The surface of ACP S-malonyltransferase that this minibinder covers is largely nonpolar, made up of a strand near the start of the chain, the loop that follows it, and neighbouring helices studded with tryptophans. The target comes from a Phycisphaerales bacterium, and the sequence shown may be only one domain of the protein. Nothing here is measured in a laboratory: structures and outcomes alike are computed.

Target: MSNPLVILCPGQGAQIVGMGKAWHDASPEARAVFQAADRQLGSRLGAPLSELCFSGPPERLNKTDVSQPAIFVASIACWKGLLAKWQFGEGEIPIAASAGLSLGEYSALVVAGAMSFEEGLELVTLRGRAMQDAAEASPGGMVALIGADEAQAVARARKICADPHHVIEVRPVGWRWRR

Starting binder: MEAEARRALERAAEAFRDEDEPFIFLYLDPYGMEPYVMYTDDDGNLVFVPLDFDDDDDDDDAEEEVVSRLRR

A model of the two together, with the target as the first chain:
């Protein structure tokens, strides 16, 4: 009987220049994730996302409008690289639960199959842009409107995850689990 | 990064301690090819490993053990 897997997806603060490059260079599957992200985002962040991840500069990567999609994409690339390295198909590992901290909740939804990569990338990119705009407009202020958008995204994700075969619950704050 | 991953994995293991064991807990580190894993071995010991794919460490048995448990 196989051991079920619980997956944890990191949030803001995990970014560092050079992130994802080792997987990108070593794994065609991870490379495809970065290529898909670059096609979807184009120059929306001022440069290709892969370039920002691999080369920085750190002043740009550390801004939340870049770091959120960067962490999301690099985490999914890691997952795809691991699946290929371990010779598992996408649905062959029984995932008992996934969880994410902050933006990592979107990564957790994508890993669990409850949200497409493209939807998750768009949401974390919009989330990052909105939070960065708020920070620039009112340094140190609260980002209440962004929280409302997250709650709506999480509610939609729960509806998608209402598959009776897998009970996965992603929450907007902290590490959250469902038994 | 390793400390944060370990704390997150320890919290996950605690949250699932009353479940029918044994779960494998995987942290998707976005930086390199060193994802972090926590699992309970056959003796009941909680094992924490970084999965380092640079090919020169003593955790090759640990990665193979993780993959084997996923296939059981």
């Amino acid at each position: 009987m196989s051991n079920p897997l619980v997956i944890l997806c990191p949030g803001q603060g995990a970014q560092i220049v050079g992130m994802g490059k080792a997987w990108h260079d070593a794994s065609p599957e991870a490379r495809a994730v970065f290529q898909a992200a670059d096609r979807q985002l184009g120059s929306r962040l001022g440069a290709p996302l892969s370039e920002l991840c691999f080369s920085g500069p750190p002043e740009r990567l550390n801004k939340t409008d870049v770091s959120q999609p960067a962490i999301f994409v690099a985490s999914i690339a890691c997952w795809k690289g691991l699946l290929a390295k371990w010779q598992f198909g996408e649905g062959e590992i029984p995932i008992a639960a996934s969880a994410g901290l902050s933006l990592g909740e979107y990564s957790a939804l994508v890993v669990a199959g409850a949200m497409s990569f493209e939807e998750g990338l768009e949401l974390v990119t919009l989330r990052g842009r909105a939070m960065q705009d708020a920070a620039e407009a009112s340094p140190g202020g609260m980002v209440a409107l962004i929280g409302a958008d997250e709650a709506q995204a999480v509610a939609r994700a729960r509806k998608i995850c209402a598959d009776p075969h897998h009970v996965i619950e992603v929450r907007p704050v902290g590490w959250r689990w469902r038994r | 990064m390793e400390a944060e991953a370990r704390r997150a994995l320890e919290r996950a293991a605690e949250a699932f301690r009353d479940e029918d064991e044994p779960f494998i807990f995987l942290y998707l580190d976005p930086y390199g090819m060193e994802p972090y894993v926590m699992y309970t071995d056959d003796d009941g010991n909680l094992v924490f490993v970084p999965l380092d794919f640079d090919d020169d460490d003593d955790d090759d048995d640990a990665e193979e053990e993780v993959v084997s448990r996923l296939r059981r």

The 72-residue binder lays a strand alongside the target's, pairing its Ile24, Leu26 and Leu28 with the backbone of target Pro4, Val6 and Leu8. Its first helix rests against target Leu8, Trp175 and Trp177, and its second against target Trp86 and Phe88. All substitutions are in the binder, and each mutant is made from and compared with the incumbent, the best design so far.

With isoleucine in place of Pro22 and tyrosine in place of Phe25, the first mutant underperforms in silico. The binder shifts position. Loop residue 22, which had a backbone hydrogen bond to target Asn3, now pairs with Pro4 and Val6, while strand residue 25 moves from target Val6 to Leu8 and Pro10. The salt bridge from binder Glu19 to target Arg179 is lost. The strand appears to have slipped in register, perhaps because isoleucine supplies a backbone NH that proline lacks, though either substitution could be responsible.

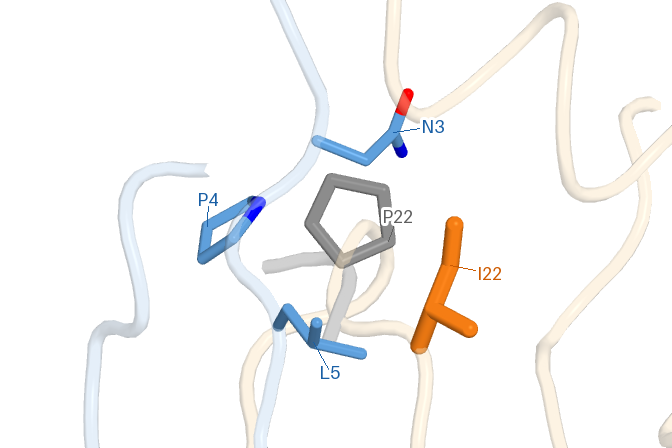
Isoleucine in place of Pro22 near target Asn3, Pro4 and Leu5, with the old binder laid onto the new pose; in close-ups the old side chain is gray, the new one orange and target residues blue. Each close-up shows one of several predicted models, with close polar atoms joined by dashes; only those that persist from model to model count as bonds in the text.

Tryptophan in place of Leu26, together with threonine in place of Arg72, is predicted to destabilize the complex greatly. From the binder's strand, Leu26 fits against target Leu5, Trp79 and Leu82; the larger indole gives up Trp79 and reaches Ile7 and Trp86. At the binder's tail, threonine keeps the backbone hydrogen bonds to target Met1 and Ser2 but loses the packing against Met1. Crowding at position 26 is a plausible cause, although the two effects cannot be separated.

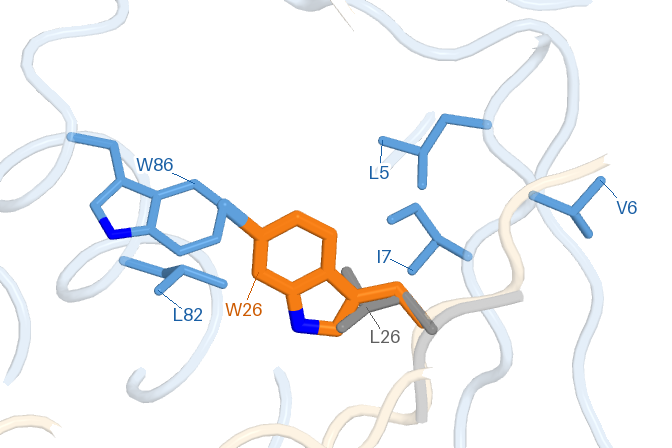
Tryptophan in place of Leu26 among target Leu5, Ile7, Leu82 and Trp86, with the old binder laid onto the new pose.

Isoleucine in place of Phe25, on its own, is expected to reduce affinity. The new side chain still touches target Val6 and adds Leu8, but the binder's first helix loses contacts: Leu9 leaves target Leu8, and Ala12 and Phe16 leave target Trp177. The aromatic ring may therefore help to seat that helix in a way the smaller, branched side chain cannot.

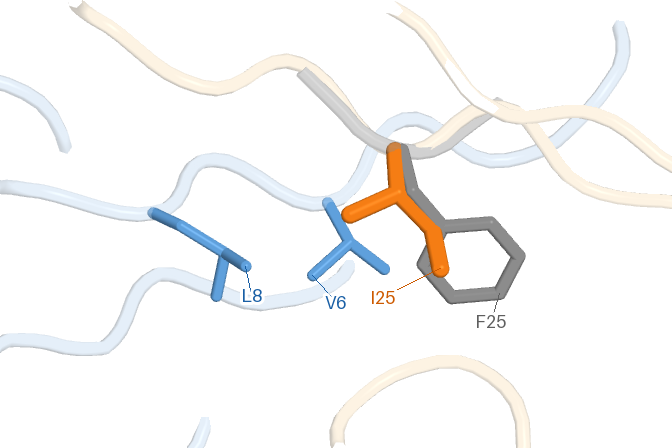
Isoleucine in place of Phe25 beside target Val6 and Leu8.

A mutant carrying glutamine in place of Phe16 and methionine in place of Phe25 also underperforms in silico. Both rings lay against target Val6, with Phe16 of the first helix also covering Ala97 and Trp177. Their replacements meet a different region, Gln16 at target Arg158 and Met25 at target Val154. Removing two aromatic groups at once probably leaves too little to hold this face in its original site.

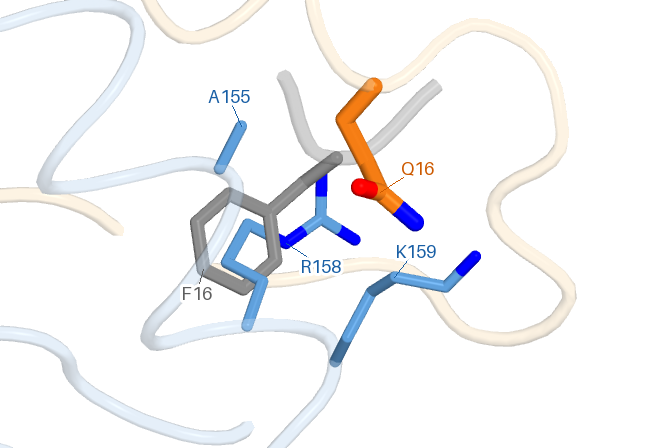
Glutamine in place of Phe16 near target Ala155, Arg158 and Lys159, with the old binder laid onto the new pose.

Phenylalanine in place of Pro30, accompanied by threonine in place of Glu34, is predicted to stabilize the complex. Both lie in the loop after the binder's strand. The phenyl ring keeps proline's contacts with target Pro10, Ala14, Met19 and Ala74, preserves the backbone hydrogen bond to Gly20, and extends to Ile71 and Ser75. Residue 34 has no steady partner in either form. Fuller occupation of a nonpolar pocket is an attractive explanation, but an indirect effect of threonine, which also removes a negative charge, remains possible. This mutant becomes the incumbent, and both substitutions are carried forward.

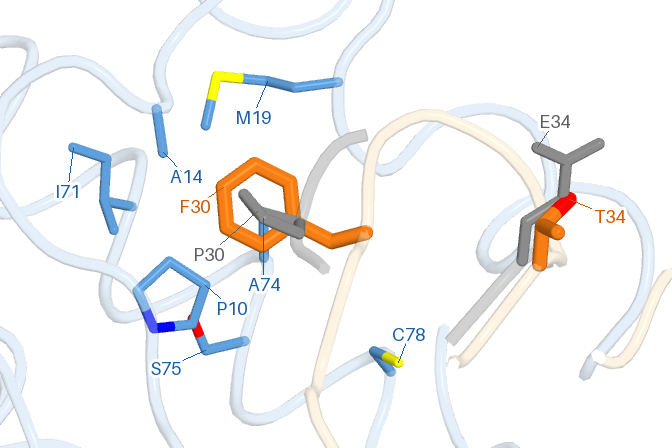
Phenylalanine in place of Pro30 and threonine in place of Glu34, with target Pro10, Ala14, Met19, Ile71, Ala74 and Ser75.

Tyrosine in place of Pro22 and valine in place of Ile24 leave the predicted stability essentially unchanged. Tyrosine makes the same backbone hydrogen bond to target Asn3 as proline. Valine, one carbon shorter than isoleucine, loses contact with Asn3 but keeps target Leu5 and the strand pairing. Its branched, nonpolar shape seems adequate here. With no advantage to the mutant, the incumbent stays.

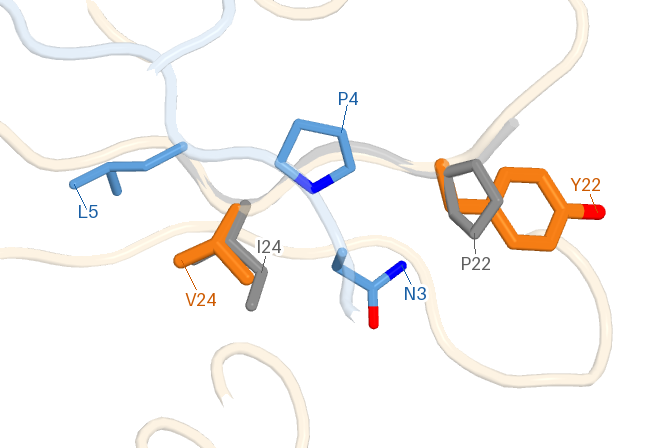
Valine in place of Ile24 and tyrosine in place of Pro22, beside target Asn3, Pro4 and Leu5.

Aspartate in place of Leu9, combined with glutamine in place of Leu28, is expected to reduce affinity sharply. No reliable bound arrangement emerges, so only the old contacts offer guidance. Leu9, in the first helix, rests on target Leu8, and Leu28, just beyond the strand, lies against target Ile7 and Trp79. Burying a carboxylate or an amide in such surroundings would strip it of water with little in return, and either might suffice to disrupt the interface.

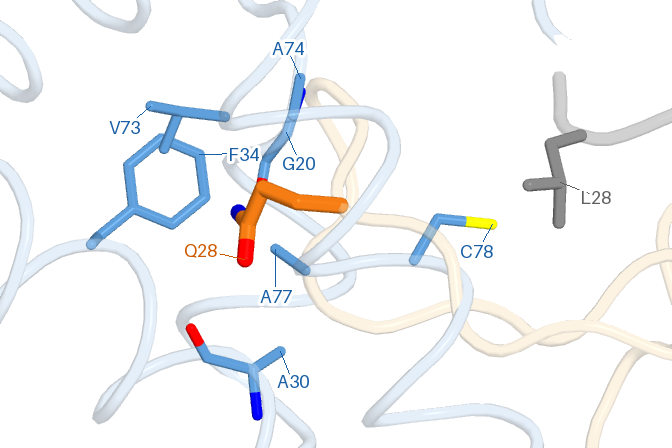
Glutamine in place of Leu28, with the mutant laid onto the incumbent's pose near target Gly20, Phe34, Val73, Ala74 and Cys78.

When methionine stands in place of Phe30 and arginine in place of Val66, the design underperforms in silico. Methionine retains most of the ring's pocket contacts, missing only target Ser75. In the second helix, Val66 leans on target Trp86, whereas arginine finds no steady partner. Losing that small nonpolar contact may matter, as may the greater flexibility of methionine; this pair does not distinguish them.

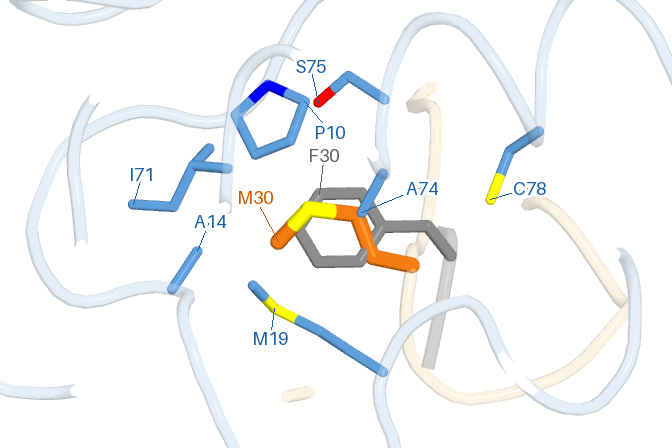
Methionine in place of Phe30 among target Pro10, Ala14, Met19, Ile71, Ala74 and Ser75.

Methionine in place of Val66 is predicted to destabilize the complex. It still touches target Trp86, and elsewhere binder Pro35 gains target Leu82 while binder Ala8 loses target Trp175. These contacts do not readily explain the result. As neither long side chain has done well here, the position may prefer a compact one.

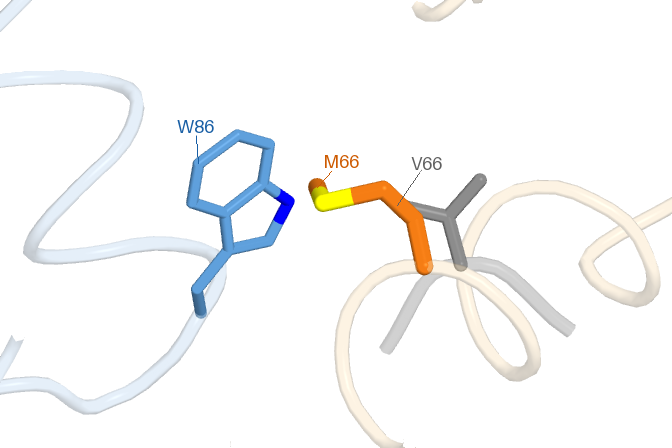
Methionine in place of Val66 against target Trp86.

With arginine in place of Leu26 and histidine in place of Arg72, the mutant underperforms in silico by a wide margin. Its position on the target can no longer be modelled with confidence. Residue 72 had been bonding to target Met1 and Ser2 through its backbone, which histidine could also do. Suspicion falls more heavily on Arg26, which would bring a charge among target Leu5, Trp79 and Leu82.

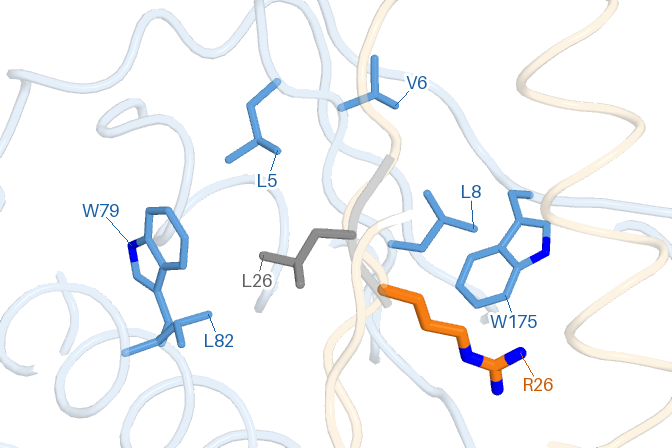
Arginine in place of Leu26, with the mutant laid onto the incumbent's pose near target Leu5, Val6, Trp79 and Leu82.

Leucine in place of Phe53 makes no appreciable difference to expected affinity. This loop residue continues to pack against target Trp23 and Lys85, although it no longer reaches Leu82. A moderately large nonpolar group appears sufficient, whether or not it is aromatic. The incumbent keeps its phenylalanine.

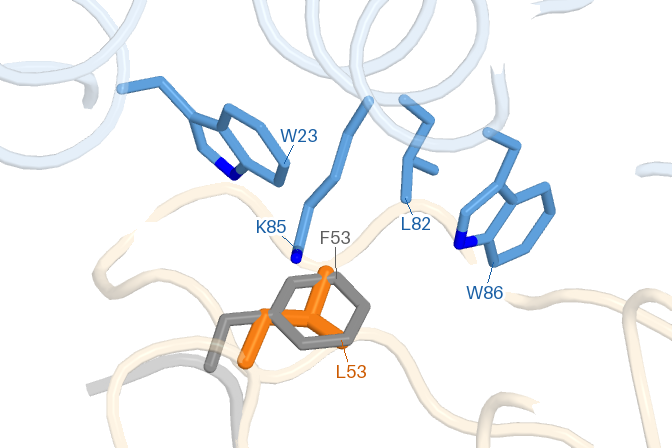
Leucine in place of Phe53 near target Trp23, Leu82, Lys85 and Trp86.

Glutamate in place of Arg11 and methionine in place of Leu26 together are expected to reduce affinity. Residue 11, in the first helix, has no lasting contact with the target before or after the charge reversal. Methionine keeps all of leucine's partners and adds target Trp86, while its neighbour, binder Tyr27, loses target Pro10. The longer, unbranched chain may fit less snugly despite touching more of the target.

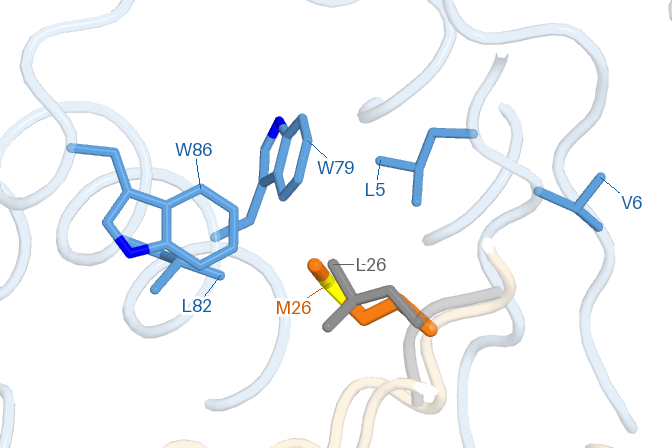
Methionine in place of Leu26 among target Leu5, Trp79, Leu82 and Trp86.

Aspartate in place of Ile24 is predicted to destabilize the complex severely. The strand pairing survives, and the carboxylate even forms a hydrogen bond with target Asn3, but the packing against target Leu5 disappears. Farther along, binder Phe30 loses its backbone bond to target Gly20. Since valine was tolerated and kept the Leu5 contact, the likely requirement is a nonpolar side chain suited to a strand, for which one new hydrogen bond is poor compensation.

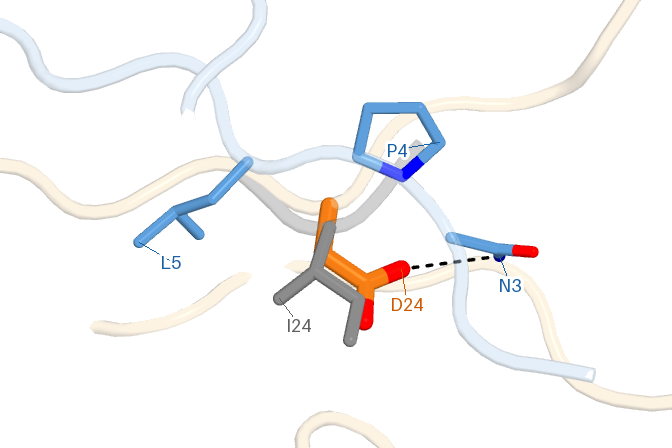
Aspartate in place of Ile24 beside target Asn3, Pro4 and Leu5.

Made alone, methionine in place of Leu26 underperforms markedly in silico. Again it keeps the old contacts and adds target Trp86, while in the following loop binder Phe30 loses target Ala14 and binder Tyr31 loses target Gly18. This isolates methionine as unfavorable, and suggests that the shape of residue 26 influences how that loop sits. The contacts do not show why the penalty was milder alongside Glu11.

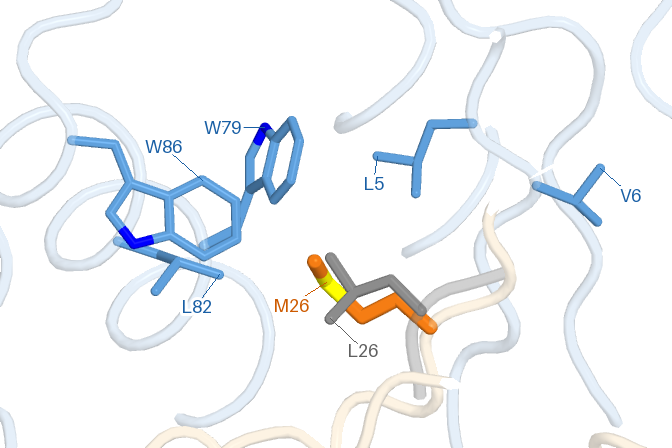
Methionine in place of Leu26 as a single substitution, with target Leu5, Trp79, Leu82 and Trp86.

Proline in place of Glu21 is expected to enhance affinity. In the loop leading into the binder's strand, glutamate lay against target Pro4; proline instead meets Met1 and Asn3, and binder Arg69 regains its packing against Asn3. The ring restricts the backbone and may hold the entry to the strand in a suitable shape, though removal of the charge could also contribute. The mutant becomes the incumbent, adding Pro21 to Phe30 and Thr34.

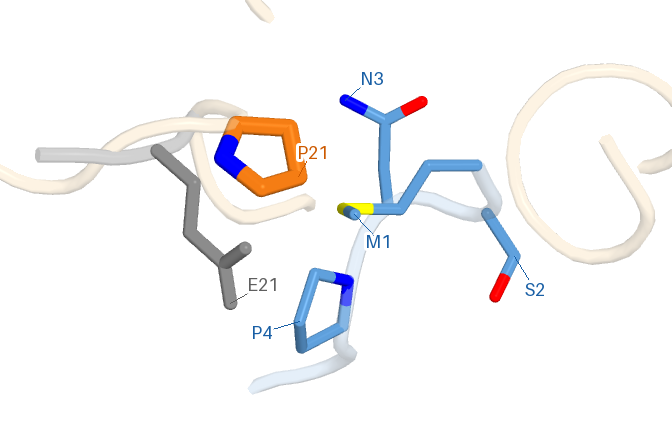
Proline in place of Glu21 beside target Met1, Ser2, Asn3 and Pro4.

With alanine in place of Tyr31, the design performs about as well as the incumbent in silico. The tyrosine lies against Ile16 and Gly18 in a target loop, and alanine only grazes them. Binder Leu28 picks up target Cys78. So much side chain is removed with so little effect that the ring seems to contribute little. The substitution is not retained.

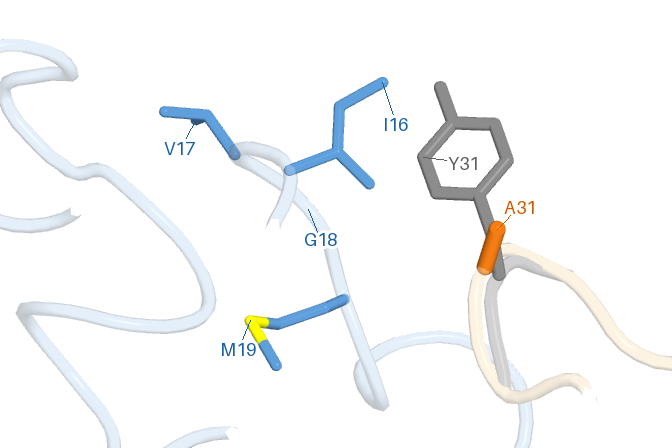
Alanine in place of Tyr31 near target Ile16, Val17, Gly18 and Met19.

Tryptophan in place of Phe16 is predicted neither to stabilize nor to destabilize the complex noticeably. The indole holds on to target Val6 and exchanges Trp177 for Ala97. This part of the surface apparently accommodates either aromatic group without rewarding the larger one, and the incumbent stands.

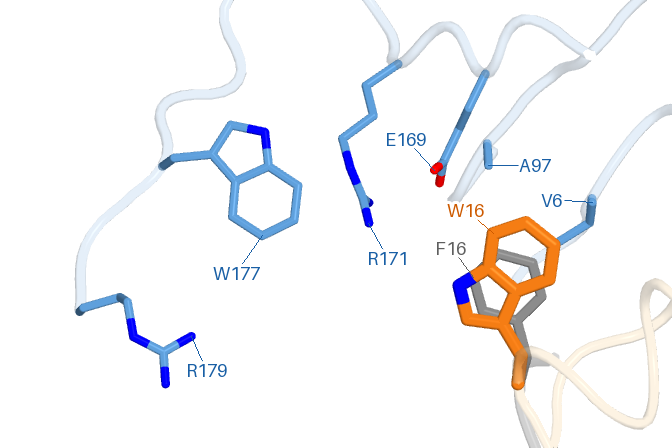
Tryptophan in place of Phe16 near target Val6, Ala97 and Trp177.

Isoleucine in place of Leu26, paired with proline in place of Phe30, leaves expected affinity about where it was. Isoleucine keeps the strand pairing and target Leu5 and Leu82, trading Trp79 for Trp86. Proline withdraws from target Ile71 and Ser75, while binder Tyr31 recovers a backbone hydrogen bond to target Gly20. A branched side chain of leucine's size thus seems acceptable at position 26. The two substitutions might offset each other, but the result cautions against crediting the earlier gain to Phe30 alone. Neither is adopted.

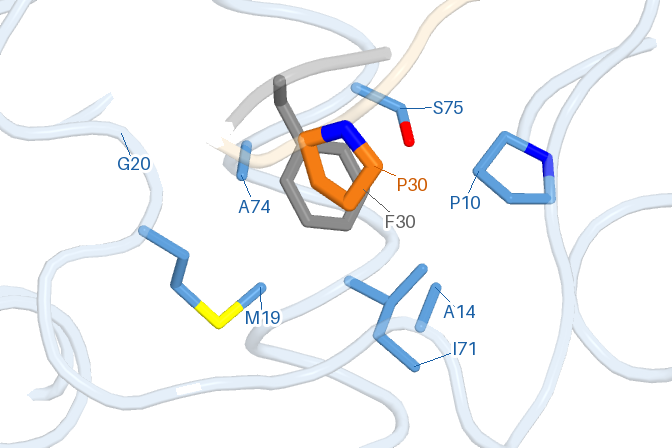
Proline in place of Phe30 among target Pro10, Ala14, Met19, Gly20, Ile71, Ala74 and Ser75.

The best design overall has proline in place of Glu21, phenylalanine in place of Pro30 and threonine in place of Glu34. It outperforms the starting binder in silico, and its interface is predicted with confidence.

Final binder: MEAEARRALERAAEAFRDEDPPFIFLYLDFYGMTPYVMYTDDDGNLVFVPLDFDDDDDDDDAEEEVVSRLRR

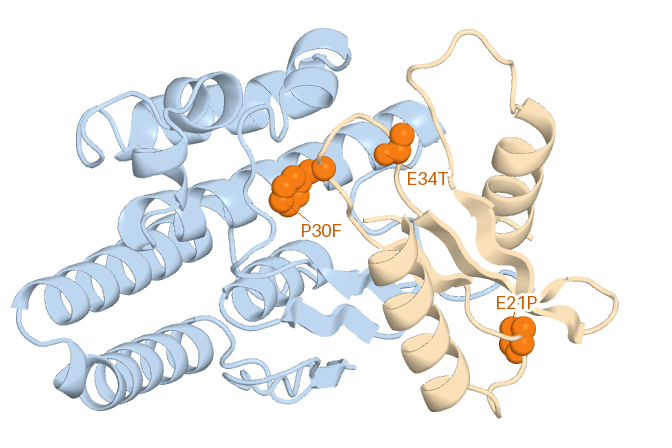
The whole final complex, with the target pale blue, the binder pale orange and the side chains that differ from the start as orange spheres.

For this target, the predictions favor a binder strand paired with the backbone from target Pro4 to Leu8 and lined with nonpolar side chains of the proper shape. Binder position 24 takes isoleucine or valine against target Leu5, position 25 does best with phenylalanine over target Val6, and position 26 suits leucine, or possibly isoleucine, against target Leu5 and Leu82. Proline is favored at position 21, ahead of the strand, and phenylalanine or proline serves at position 30 in the pocket around target Met19 and Ala74. On the flanks, the models support an aromatic residue at 16, a compact valine at 66 against target Trp86 and, on less direct evidence, leucines at 9 and 28. Positions 31 and 53 allow more freedom. The predictions weigh against charged or polar groups on the nonpolar contact faces, methionine at 26 or 66, probably tryptophan at 26, and changes that pull the strand out of register.